Designing a minibinder against a bacterial ACT domain protein

The target is a bacterial ACT domain-containing protein: MKPTLTILPQSYKISRLSPNQQIPFHLLDHSLMSITRSKNEISIICKSSIPIISEKSSSNWACIEIEGPLDLSLIGVLSKILNIIANEQVSILTTSTYNTDYIFVKSKELPKVKLSLLESGYTFK

The starting binder has 64 residues: DLDLSPELQKILDEVEEILASGKIKAKDVPAKLTFEDKNGDILVLYVKKKGKKWEIHPQLIPAN

The site centers on a target strand running from M33 to S38, which pairs with the binder's first strand through backbone hydrogen bonds. On one side, the target's I23, F25 and L28 form a hydrophobic patch beside D29. On the other, its T97 and Y98 meet the binder's sheet. All structures and outcomes here are computed, and none has been measured. Each mutant is compared with the reference, the best design so far.

We begin with K32R. The binder's K32 sits in the first strand, pairing through its backbone with the target's M33 and I35. The mutant ranks worse. Arginine keeps the pairing and leans on the target's S96, but its larger charged head finds no hydrogen-bond partner, which may make it a poor fit.

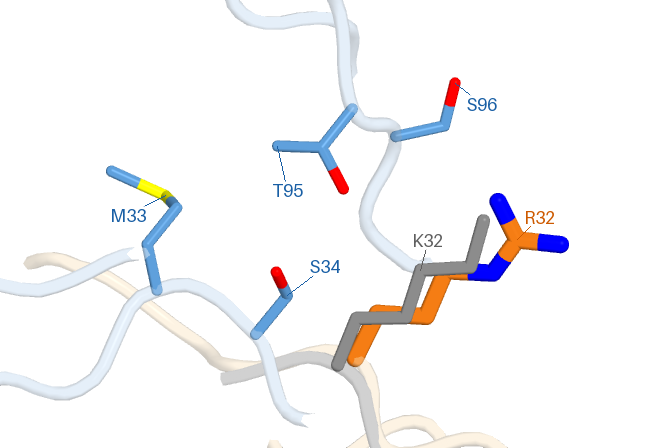
K32R near the target's M33, S34, T95 and S96, with the old side chain in gray, the new one in orange and target residues in blue. Throughout, dashed lines are the polar contacts of just the one model drawn; a bond that most other predictions lack is treated as absent in the text.

F35M+E36R alters the far end of that strand, where F35 rests on the target's I23 and F25, and E36 bonds to R37 and lies against K39. Predicted affinity falls. The binder adopts a different pose, with M35 against the target's E119 and R36 making no lasting contact. Losing the ring could be responsible, as could placing a positive charge beside R37 and K39.

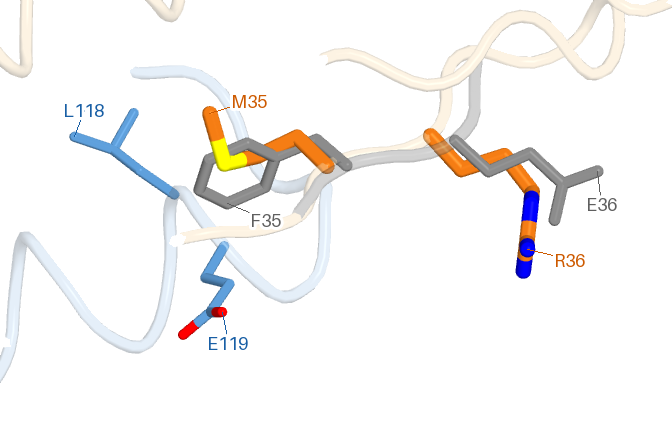
F35M+E36R near the target's L118 and E119, with the old binder laid onto the new pose.

F35D changes only the phenylalanine that covers the target's I23 and F25. It ranks far worse, and the prediction cannot place the binder with confidence. A short, charged side chain is presumably costly to bury against this oily patch.

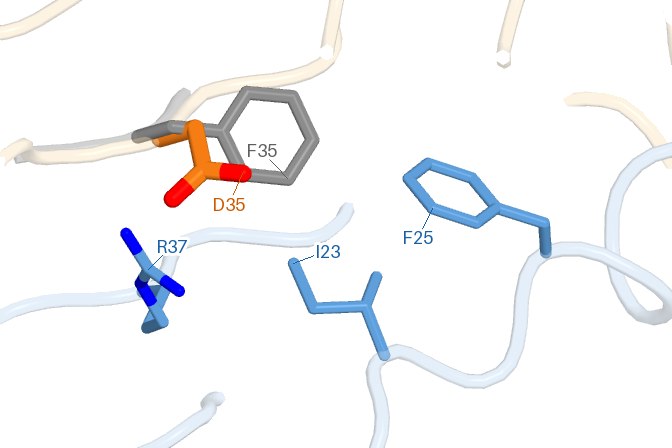
F35D laid onto the earlier design's pose, beside the target's I23, F25 and R37.

L33Y replaces a leucine on the same face of the strand, nestled against the target's L28 and I35. This mutant comes out far behind in the prediction, again without a reliable pose. The space that fits leucine probably cannot take a larger, rigid ring with a polar tip.

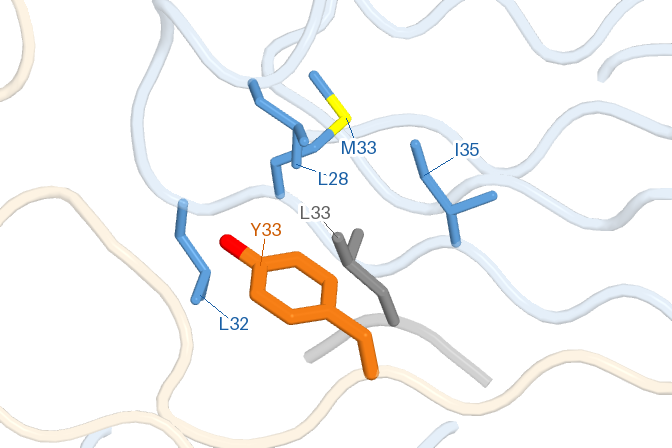
L33Y beside the target's L28, L32, M33 and I35.

K48Q is in the binder's second strand, where the lysine only grazes the target's N99. Predicted affinity rises, and the mutant becomes the reference. Q48 hydrogen-bonds to N99, although the binder's L33 loses touch with L28. An amide can both donate and accept hydrogen bonds, which likely makes it a good partner for asparagine.

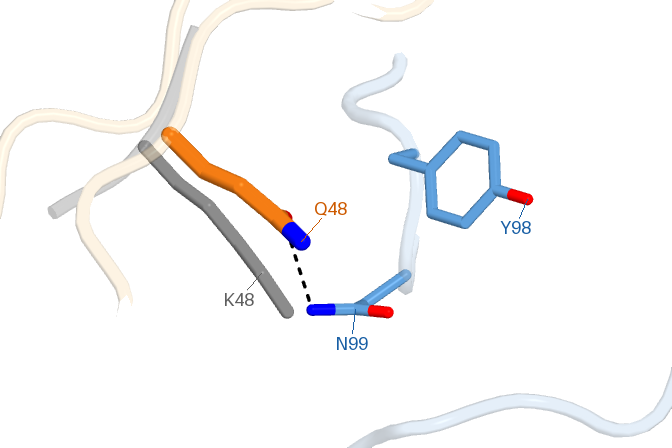
K48Q next to the target's Y98 and N99.

K32Q makes the same substitution in the first strand, where K32 pairs with the target's M33 and I35 and now also rests on S96. It ranks lower. Glutamine preserves the pairing and adds hydrogen bonds to T95 and the backbone of S96, so the contacts do not explain the drop.

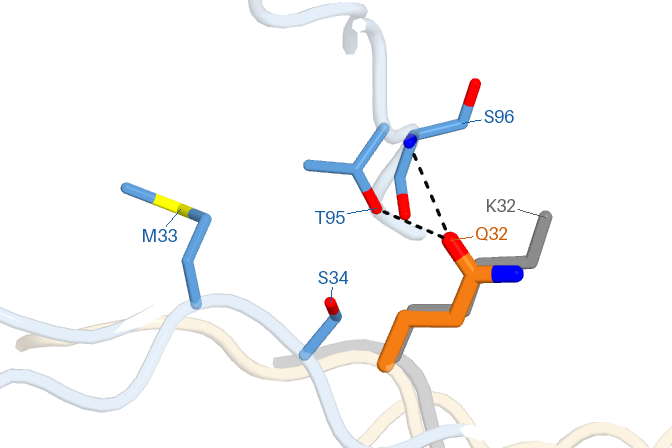
K32Q with the target's M33, S34, T95 and S96.

In V29K+K32Q+Q48E, that change is joined by one at V29, which brushes the target's L28 and L32, and one at Q48, the partner of N99. The combination is predicted to be harmful. K29 lies against the target's S31, Q32 bonds to T95 and S96 again, and E48 still reaches N99. K32Q already falls behind by itself, so the other changes are hard to judge.

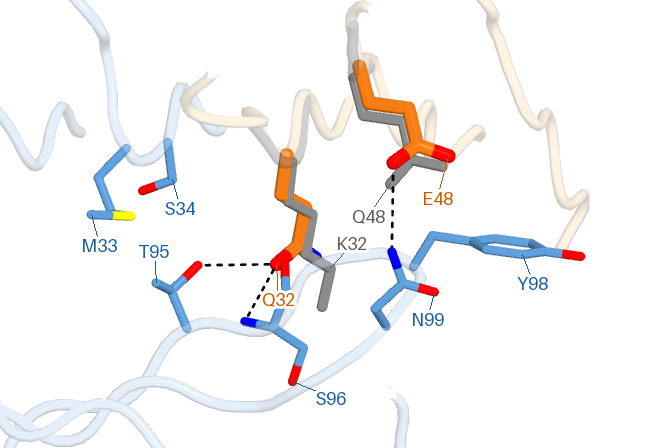
K32Q and Q48E with the target's M33, T95, S96, Y98 and N99.

A31V+K32E changes adjacent binder residues: A31 touches the target's L32, while K32 pairs with the target strand and rests on S96. Predicted affinity falls sharply. Yet V31 touches both L28 and L32, E32 hydrogen-bonds to T95, and the binder's L33 regains L28. Crowding at 31 or the charge reversal at 32 might be to blame, but the contacts show no obvious fault.

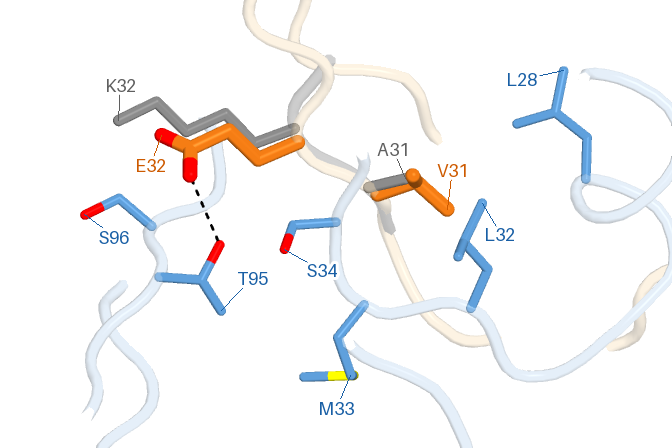
A31V+K32E among the target's L28, L32, M33, T95 and S96.

K25R+K32S+E36Q spans the interface. The backbone of K25, in a binder loop, bonds to the target's D29; K32 lies on S96; and E36 meets R37 and K39. The mutant ranks much lower. R25 gains a salt bridge to D29 and the backbone bonds survive, but S32 no longer reaches S96 and Q36 comes off K39. Perhaps those losses outweigh an exposed salt bridge.

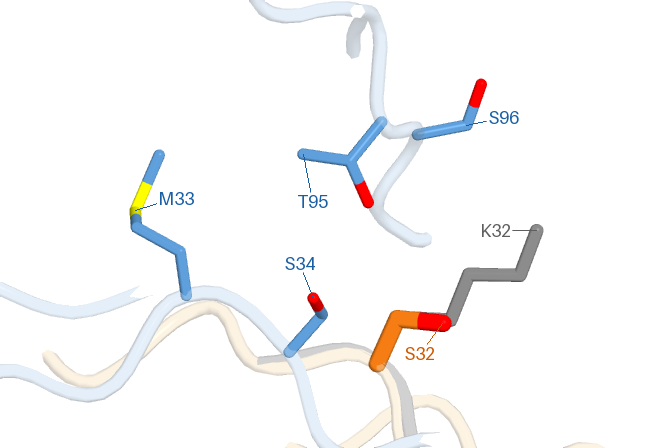
K32S near the target's M33, S34, T95 and S96.

V47I enlarges a second-strand residue that has no persistent contact with the target. It is predicted to be harmless, ranking about the same, and the reference keeps its valine. Isoleucine only just reaches the target's L28, apparently too lightly to matter.

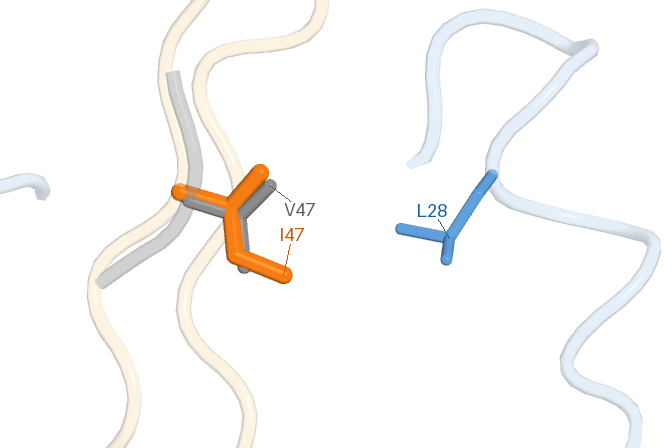
V47I near the target's L28.

P30R+H57R replaces a first-strand proline lying on the target's T97 and a third-strand histidine lying on Y98. The pair comes out ahead in the prediction, and both changes enter the reference. R30 keeps the T97 contact, forms a salt bridge with E65, and both rests on and hydrogen-bonds to Y102. R57 stays on Y98. The new contacts point toward position 30, though this mutant cannot divide the credit.

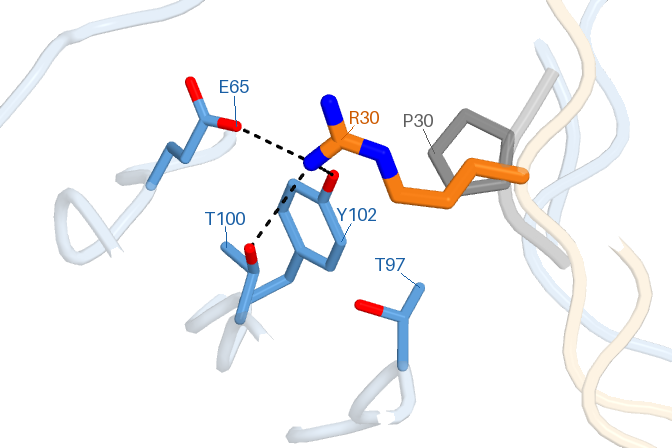
P30R with the target's E65, T97, T100 and Y102.

T34Y+R57F introduces aromatic rings at T34, which pairs with the target's I35 and R37 and touches T36, and at R57, over Y98. The mutant ranks worse. Both rings keep the old partners. Nearby, the binder's R30 gains backbone bonds to S31 and M33, its A31 shifts from L32 to M33, and its E36 loses a bond to the K39 backbone. The added bulk may nudge the strand, but no clear cause stands out.

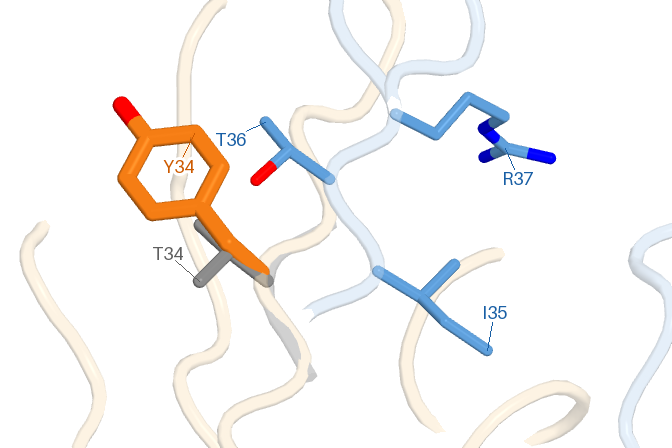
T34Y beside the target's I35, T36 and R37.

I24S+A31Y+K38F changes I24, a loop residue resting on the target's L28 and D29, along with A31, against L32, and K38, which skims K39. The set is predicted to be very harmful. S24 bonds to the L28 backbone and stays by D29, while F38 still only skims K39. Y31 presses on the target's L28 and L32 and bonds to the backbone of L28 and H30. The binder's L33 regains L28, but its A26 loses D29 entirely, suggesting that the smaller 24 or the bulkier 31 disturbs the loop.

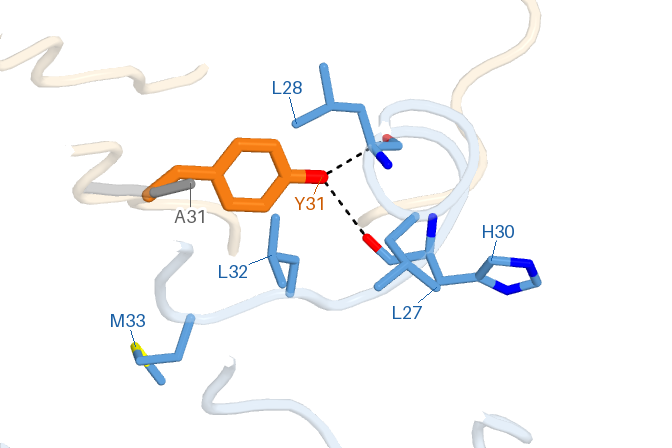
A31Y among the target's L27, L28, H30, L32 and M33.

I24N changes only the isoleucine on the target's L28 and D29. Predicted affinity drops. Asparagine hydrogen-bonds to D29 and the L28 backbone, but the binder loses the bonds from A26 to D29 and from E36 to the K39 backbone. As with serine, polar contacts replace hydrophobic packing on L28, and that packing may be what seats the loop.

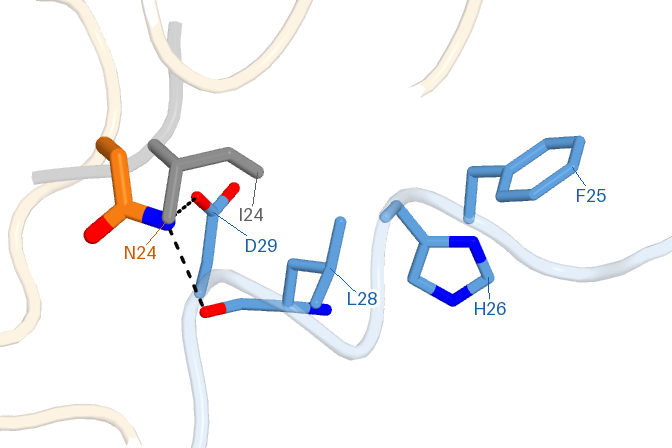
I24N with the target's F25, H26, L28 and D29.

R30P+K38S restores proline in place of the arginine that engages the target's E65, T97 and Y102, and shortens the lysine at the edge of K39. The mutant ranks far lower. P30 touches only T97, and S38 has no stable contact. Since K38 does so little at the interface, proline is the likelier cause.

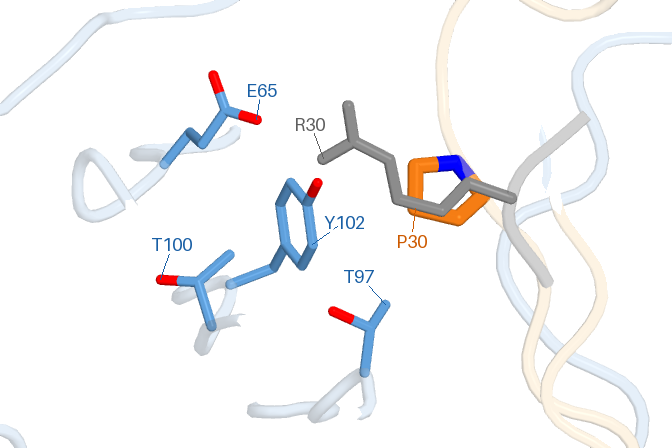
R30P near the target's E65, T97, T100 and Y102.

R30I swaps the same arginine, with its links to E65, T97 and Y102, for a branched hydrophobic residue. Predicted affinity holds about level, and the reference keeps R30. Isoleucine gives up E65 and Y102 but sits against the target's L32 and T97 and makes backbone bonds to S31 and M33. The salt bridge is therefore replaceable. Proline may do poorly here because it has neither arginine's reach nor a backbone NH for strand pairing.

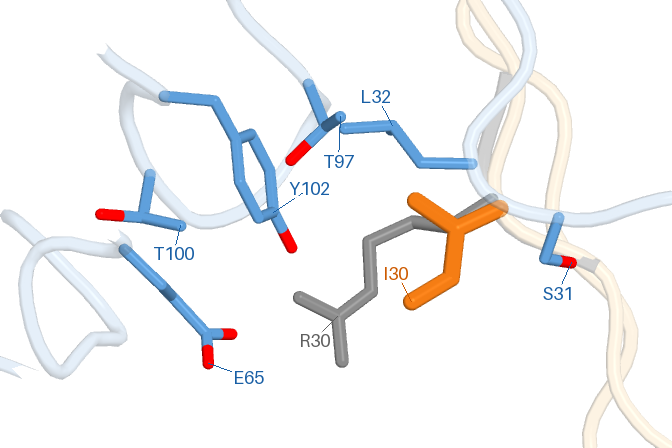
R30I with the target's S31, L32, E65, T97 and Y102.

I18F+K32Q+K38E changes I18, in the binder's helix against the target's F25, together with K32, paired with M33 and I35, and K38, just within reach of K39. The mutant ranks higher and takes over as the reference. F18 packs on F25, Q32 bonds to T95 and the S96 backbone, and the backbone of E38 bonds to K39. Elsewhere, the binder's I24 reaches H26 and its R30 makes backbone bonds to S31 and M33, while the E7 salt bridge to R37, the E14 contact with F25 and the A31 contact with L32 disappear. Aromatic packing and a negative charge near K39 are plausible benefits, but neither is tested alone. K32Q ranks lower by itself in an earlier reference, so it may be a passenger or depend on its surroundings.

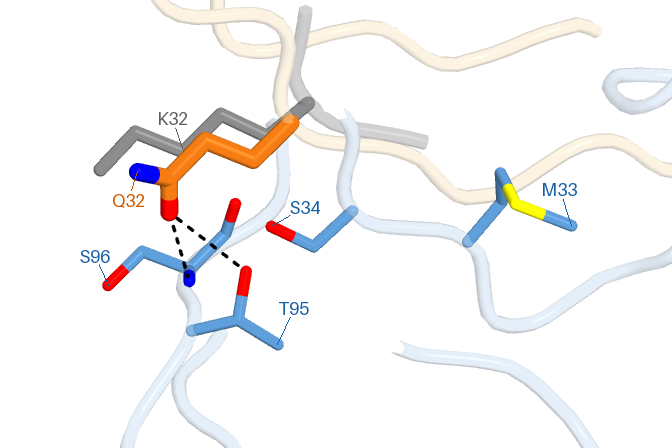
K32Q beside the target's M33, S34, T95 and S96.

That mutant is the best design overall. It carries I18F+P30R+K32Q+K38E+K48Q+H57R, has a confidently predicted interface and ranks far better than the start.

Its sequence is: DLDLSPELQKILDEVEEFLASGKIKAKDVRAQLTFEDENGDILVLYVQKKGKKWEIRPQLIPAN

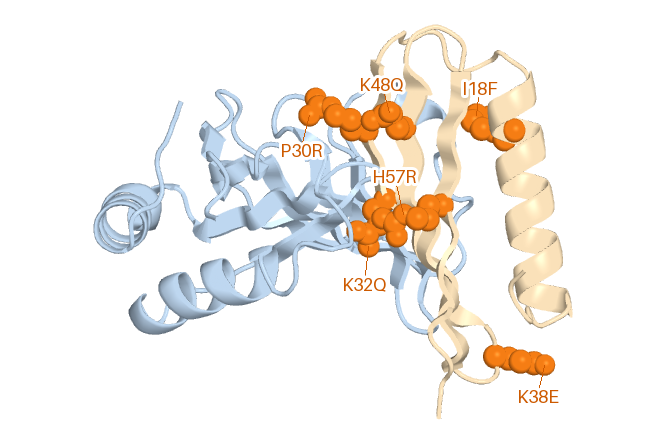
The final complex, with the target in pale blue, the binder in pale orange and side chains that differ from the start as orange spheres.

For this target, the predictions favor a binder strand, at positions 30 to 36, that pairs with the target's M33, I35 and R37 and presents well-fitted hydrophobic side chains. Leucine at 33 suits L28 and I35, and phenylalanine at 35 suits I23 and F25. Isoleucine at 24 rests on L28 while the loop's backbone holds D29, and the best design covers F25 further with V15 and F18.

On the more polar side, the predictions favor glutamine at 48 for the target's N99, and either arginine or isoleucine at 30 over T97. Arginine at 57 on Y98, glutamate at 38 near K39, and phenylalanine at 18 have support only in combinations. At 32, no substitution tested alone beats lysine, although the best design carries glutamine.

The predictions argue against tyrosine at 33, a negative charge at 35, polar residues at 24 and probably proline at 30. More tentatively, they favor keeping alanine at 31 and glutamate at 36. An extra hydrogen bond or salt bridge is not enough to raise predicted affinity, especially when it costs hydrophobic packing or an existing backbone bond.